# Fitting a helical minibinder to a DUF4288 protein

A tyrosine on a target loop meets the binder's first and third helices, at a site rich in aromatic rings. The target is a DUF4288 domain-containing protein from Paraglaciecola, and the binder is a 64-residue minibinder.

Target sequence: MSARTMTEHTSPVGWYLGSYLLRLFELEDSTKDDPEKRFLSWENTVLVRAESKSHAYEKVVKIGREHDYPYKGGPEGVDVKWEFLGITELLAIYDDIEDGAELLWSESNRKLKNLKGRVLTKHQCLED

Starting binder: MPRSREAARRFHRAMSLLVRALRRGDEERIERLLEAAEEQLSPEDFEEAKEEFARVRAEWEAAQ

In silico complex, binder last:
């Protein structure tokens, strides 16, 4: 029996986690394509049910593009919209989606003091 | 009245979510998002968001 290889990193539970990046810009802004300009941005993370990582990719792109519609963005009534910039994360989920499911993890090898320096108190977690 | 940076972020977040729900045709989610926006935005900003979403919705539906 040949070793089973997961060339697409298939989820055994059929779920994928995807993150995508949006930026808000004014439609009439002549500098909107200046790479040095700052924009309000959001990175959103979603769960998608999919048959493959490729299928999940397409679903996350579709979700991100669903924000793309102009609206009036403030007191001056200028037209703005959220532009889908792309995907920032796409991961197969290996755990059943239920209380306590592991969705996202990362590995590191750091000094204990630096690991402790990343830890938040309860107060910090509950404060906006 | 000038909108603070934080109020503007909340306003644009609400609009982003509403536009997505509209394009998905998710009426139940639209209702929940409007309820959340009423709780999260100032009364003035909520009224603006509600009015603008109604305009966007009418435009979108007319184009379908």
């Amino acid at each position: 029996m040949s070793a089973r290889t997961m060339t697409e990193h298939t989820s055994p539970v059929g779920w994928y986690l995807g993150s995508y990046l949006l930026r808000l810009f004014e439609l009439e802004d002549s500098t909107k394509d200046d790479p040095e300009k700052r924009f309000l941005s959001w990175e959103n993370t979603v769960l998608v049910r999919a048959e493959s990582k490729s299928h999940a990719y397409e679903k996350v792109v579709k979700i991100g593009r669903e924000h793309d519609y102009p609206y009036k963005g403030g007191p001056e009534g200028v037209d703005v919209k959220w532009e889908f910039l792309g995907i920032t994360e796409l991961l197969a989920i290996y755990d059943d989606i239920e209380d306590g499911a592991e969705l996202l993890w990362s590995e590191s090898n750091r000094k204990l003091k630096n690991l402790k320096g990343r830890v938040l108190t309860k107060h910090q977690c509950l404060e906006d | 009245m000038p909108r603070s940076r934080e109020a503007a972020r909340r306003f644009h977040r609400a609009m982003s979510l509403l536009v997505r729900a509209l394009r998905r045709g998710d009426e139940e989610r639209i209702e929940r998002l409007l309820e959340a926006a009423e709780e999260q935005l100032s009364p003035e900003d909520f009224e603006e968001a509600k009015e603008e979403f109604a305009r966007v919705r009418a435009e979108w539906e007319a184009a379908q």

All structures and outcomes here are computed predictions, with no measured affinities behind them.

Initially, binder helix 1 lies against target Trp42, Trp82, Glu66 and His67, while helix 3 meets the target loop bearing Tyr69, Tyr71 and Lys72. Every mutation is made in the binder, and each design is compared with the current lead, at first the starting sequence.

## Design 1

Weaker or stronger: the binder with Arg13 to Gln and Val56 to Met?

Prediction: Weaker. In helix 1, Arg13 rests against target Trp42 and hydrogen-bonds to Asn44; in helix 3, Val56 touches target Tyr69 and Tyr71. The variant cannot be placed reliably. Losing arginine's reach or crowding the tyrosines could each be responsible.

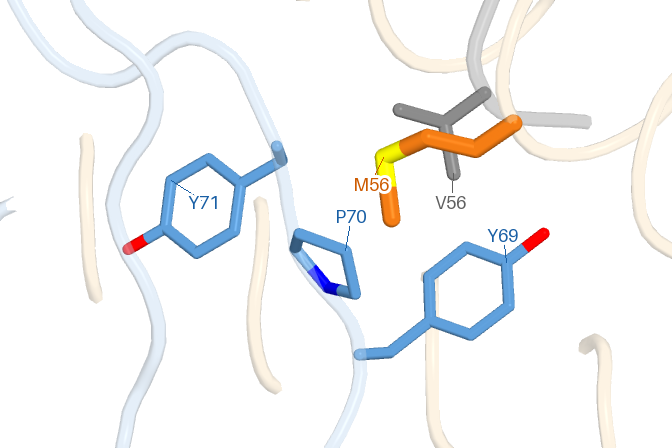
Val56 to Met beside target Tyr69, Pro70 and Tyr71, with the old side chain gray, the new one orange and target residues blue. The close-ups each come from a single predicted structure, whose polar contacts are dashed; the text follows the consensus of the predictions, so the two can differ.

## Design 2

What happens to binding with His12 to Arg and Arg23 to Gln?

Prediction: It likely goes down. Both positions lie in helix 1. His12 nestles among target Leu24, Tyr71, Gly73 and Trp82, while Arg23 hydrogen-bonds to the target backbone at Arg65 and Asp68. No dependable binding arrangement emerges. Arginine may fit histidine's niche poorly, but the mutations' effects cannot be separated.

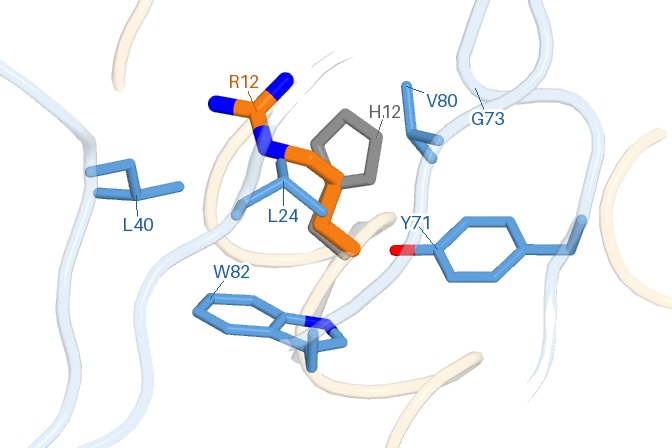
His12 to Arg, overlaid on the earlier pose, with target Leu24, Tyr71, Gly73 and Trp82.

## Design 3

Does binding survive Pro2 to Gln intact?

Prediction: Yes, essentially unchanged. This loop position near the binder's N-terminus makes no lasting target contact with either side chain. The current lead keeps proline.

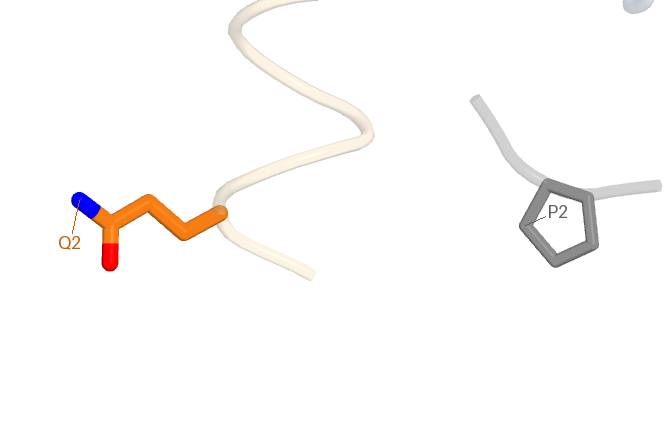
Pro2 to Gln, with the old binder overlaid on the new pose and no target residue nearby.

## Design 4

Weaker or stronger: the binder with His12 to Val?

Prediction: Weaker. Histidine's ring hydrogen-bonds to target Tyr71 and the backbone of Gly73. Valine's side chain can do neither, and the variant's placement becomes uncertain. This lone mutation suggests that the niche rewards polar atoms as well as packing.

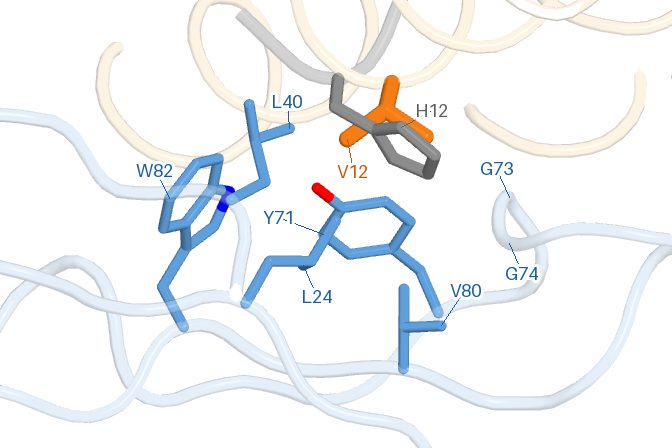
His12 to Val among target Leu24, Tyr71, Gly73 and Trp82.

## Design 5

What happens to binding with Arg23 to Asn?

Prediction: It likely stays put. Asparagine still touches target Glu66 and hydrogen-bonds to its backbone, replacing arginine's bonds to the Arg65 and Asp68 backbone. That exchange seems adequate, although binder Arg9 loses target Leu40 and binder Glu59 loses its bond to target Tyr69. The current lead retains arginine.

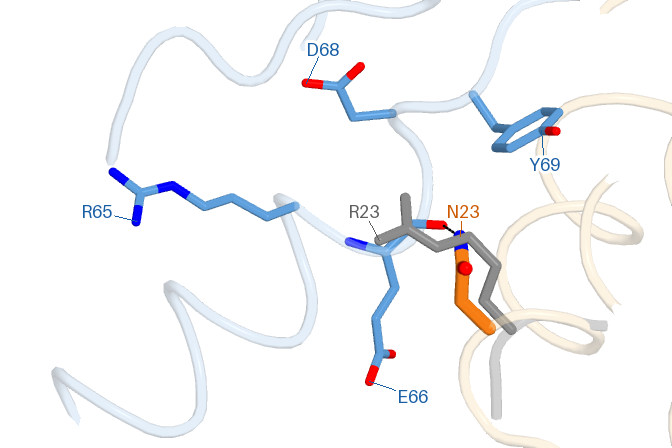
Arg23 to Asn beside target Arg65, Glu66, Asp68 and Tyr69.

## Design 6

Does binding survive His12 to Phe and Arg23 to Met intact?

Prediction: No, it weakens. Phenylalanine keeps a ring and methionine a long chain, but both give up the original side-chain hydrogen bonds to the target. No reliable complex is modelled. The result fits a need for polarity at position 12, though either mutation could contribute.

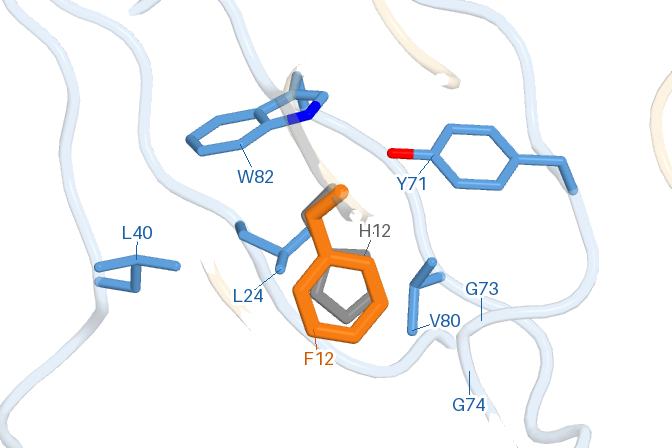
His12 to Phe among target Leu24, Tyr71, Gly73 and Trp82.

## Design 7

Weaker or stronger: the binder with Arg24 to Ala?

Prediction: Much stronger, and this becomes the current lead. Arg24, in helix 1, forms a salt bridge with target Glu66, which alanine only grazes. Binder Arg20 also loses its bridge to Glu66, and Arg9 leaves target Leu40, while binder Arg23 gains contact with target Tyr69.

Thinning a cluster of arginines may let the helix settle better, but the contacts do not explain so large a gain.

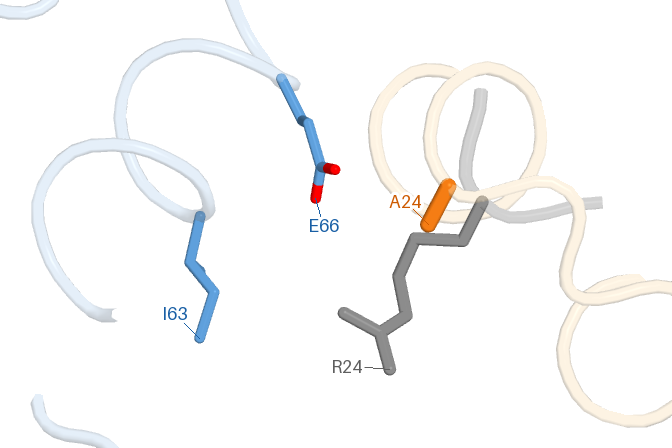
Arg24 to Ala near target Ile63 and Glu66.

## Design 8

What happens to binding with Glu59 to Leu and Ala63 to Glu?

Prediction: It likely goes up, and both mutations are kept. The hydrogen bond to target Tyr69 moves one turn along helix 3. Leu59 hardly reaches the ring, while Glu63, replacing an alanine without steady contact, both bonds to it and lies against it. Binder Arg55 also meets target Lys72, despite their like charges. The acid may be better placed, though neither mutation is tested alone.

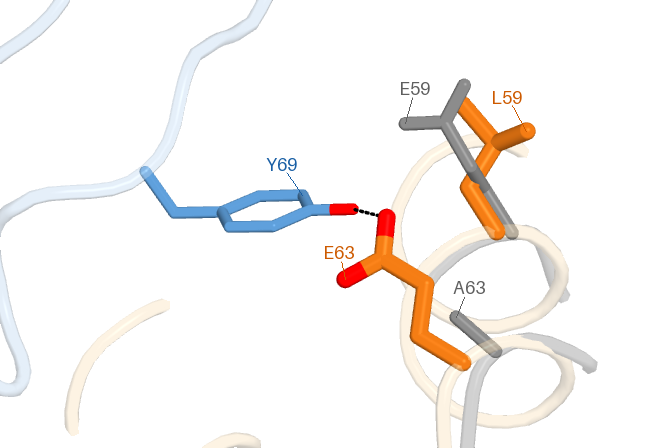
Glu59 to Leu and Ala63 to Glu beside target Tyr69.

## Design 9

Does binding survive Arg20 to His and Glu63 to Arg intact?

Prediction: No, it weakens sharply. Arg20 stretches from helix 1 across target Ile63, Glu66 and His67, and binder Glu63 holds target Tyr69. The variant has no trustworthy placement. Shortening the first side chain or reversing the second's charge could each account for this.

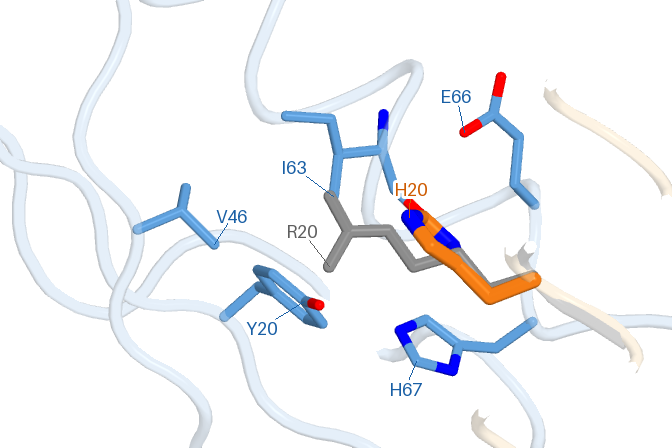
Arg20 to His, overlaid on the earlier pose, with target Ile63, Glu66 and His67.

## Design 10

Weaker or stronger: the binder with Met15 to Val?

Prediction: Weaker. Either side chain touches target Tyr71, but with valine, binder Ser16 loses its backbone hydrogen bond to target His67, and Val19 loses contact with that same histidine. A short, beta-branched residue may shift how helix 1 sits.

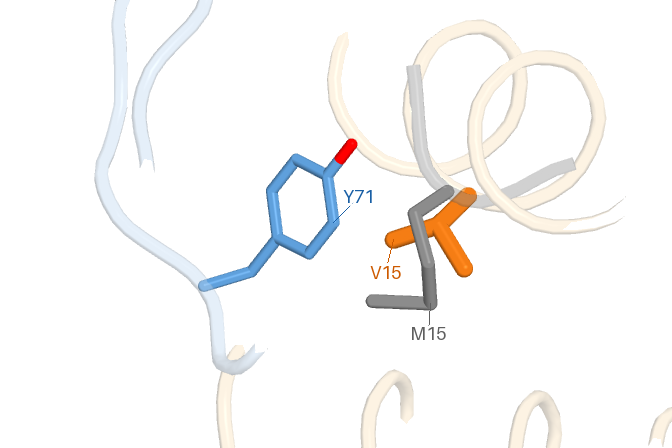
Met15 to Val beside target Tyr71.

## Design 11

What happens to binding with Arg20 to Lys and Val56 to Ala?

Prediction: It likely drops a long way. Lysine keeps the positive charge but lacks arginine's flat end group, while alanine offers target Tyr69 and Tyr71 less surface than valine. The modelled complex is too uncertain to reveal new contacts, and either mutation may be costly.

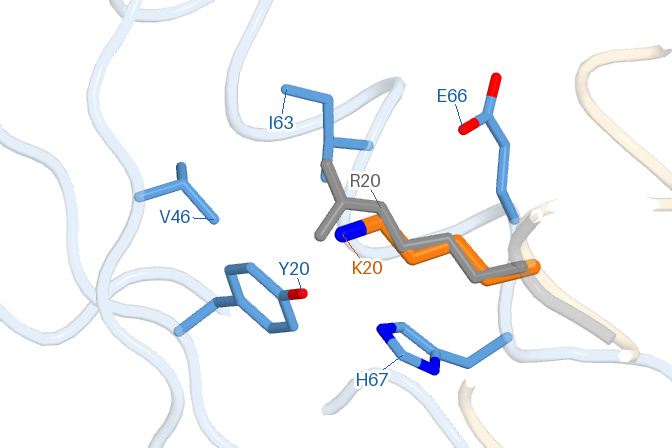
Arg20 to Lys near target Ile63, Glu66 and His67.

## Design 12

Does binding survive Glu63 to Gln intact?

Prediction: No, it weakens greatly. Glutamate hydrogen-bonds to target Tyr69; with the similarly sized but neutral glutamine, the binder finds no convincing position. A carboxylate may be the better partner for the tyrosine hydroxyl. Earlier leads manage with Ala63, perhaps because Glu59 supplies that group.

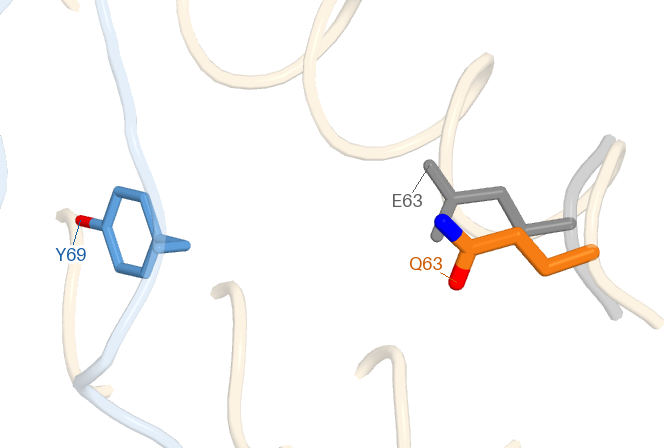
Glu63 to Gln beside target Tyr69.

## Design 13

Weaker or stronger: the binder with Ser16 to Ala and Glu51 to Arg?

Prediction: Stronger, and both join the current lead. In helix 1, Ala16 gives up serine's side-chain hydrogen bond to target His67, keeps the backbone bond and the Trp82 contact, and adds Trp42. Binder Leu17 also reaches Trp42, and Arg9 regains target Leu40.

A methyl group plausibly suits these tryptophans. Position 51, in helix 3, has no steady target contact either way, but its charge reversal may contribute.

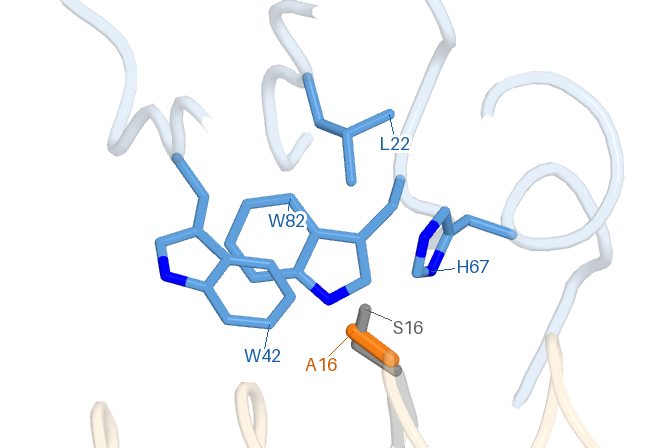
Ser16 to Ala among target Leu22, Trp42, His67 and Trp82.

## Design 14

What happens to binding with Leu33 to Ala?

Prediction: It likely goes up, and the mutation is kept. Neither side chain at this helix 2 position makes lasting contact with the target, so the contacts leave the gain unexplained.

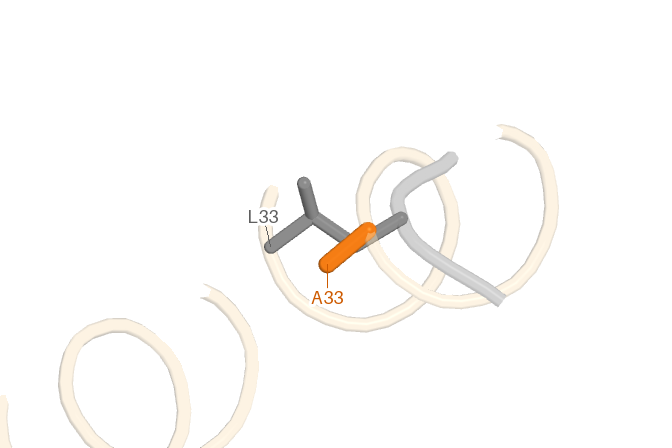
Leu33 to Ala, with no target residue nearby.

## Design 15

Does binding survive Val56 to Ala intact?

Prediction: No, it becomes far weaker. Valine sits against target Tyr69 and Tyr71, whereas alanine merely brushes Tyr69 and Pro70. Binder Glu52 loses Tyr71 too, and Arg23 loses a hydrogen bond to the target's Glu66 backbone. New Tyr69 contacts from binder Val19 and Trp60 apparently cannot replace valine's nonpolar bulk.

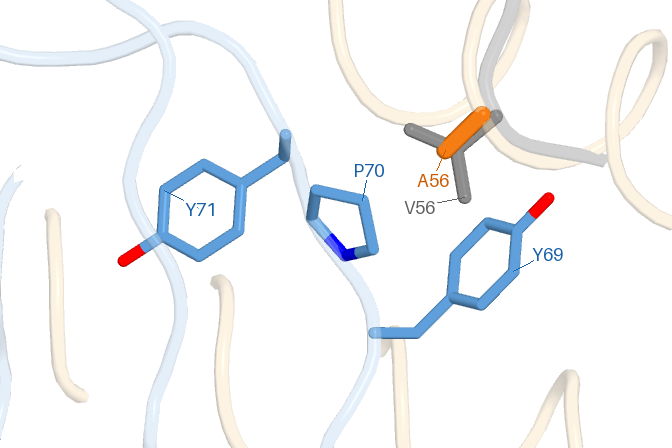
Val56 to Ala beside target Tyr69, Pro70 and Tyr71.

## Design 16

Weaker or stronger: the binder with Ala16 to Glu?

Prediction: Much weaker. Glutamate keeps alanine's contacts, presses against target Leu22 and His67, and hydrogen-bonds to Asn44. However, binder Arg9 and Leu17 lose target Leu40 and Trp42, respectively, and Arg23 loses its bond to the target's Glu66 backbone. Burying a larger, charged group among tryptophans probably costs more than the added contacts repay.

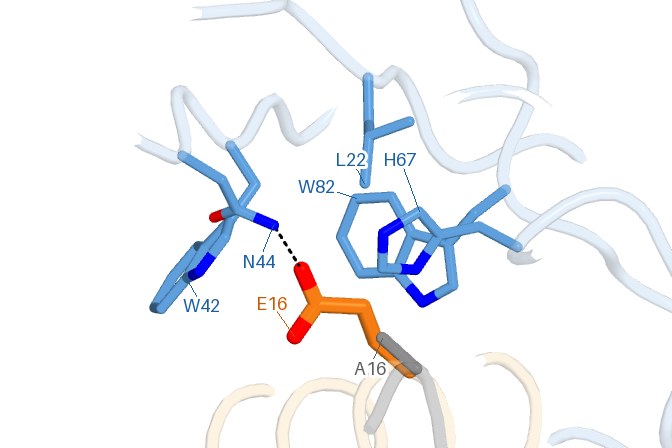
Ala16 to Glu among target Leu22, Trp42, Asn44, His67 and Trp82.

## Which design comes out best?

Design 14 is predicted to bind far better than the start. It carries Ser16 to Ala, Arg24 to Ala, Leu33 to Ala, Glu51 to Arg, Glu59 to Leu and Ala63 to Glu.

Final binder: MPRSREAARRFHRAMALLVRALRAGDEERIERALEAAEEQLSPEDFEEAKREFARVRALWEAEQ

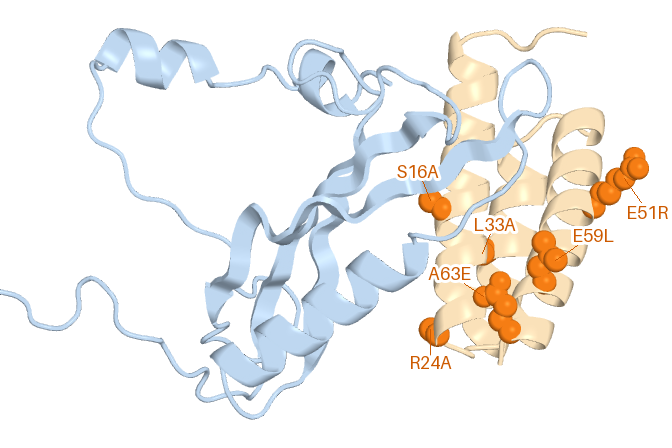
The final complex, with the target pale blue, the binder pale orange and side chains that differ from the start as orange spheres.

## What does this target want from a binder?

On helix 1, the predictions favor His12, whose polar ring bonds to target Tyr71 and Gly73, methionine over valine at 15, and a small, uncharged residue at 16 against target Trp42 and Trp82. They favor keeping Arg20 across the target helix, although it is only changed in paired mutations. Position 23 accepts arginine or asparagine, both bonding to the target backbone, while 24 prefers alanine to a salt-bridging arginine.

On helix 3, they favor valine's compact bulk at 56, against target Tyr69 and Tyr71, and an acid within reach of Tyr69, supplied by Glu63. The changes they disfavor are replacing His12, shrinking Val56, neutralizing Glu63 and pushing glutamate against the target's tryptophans.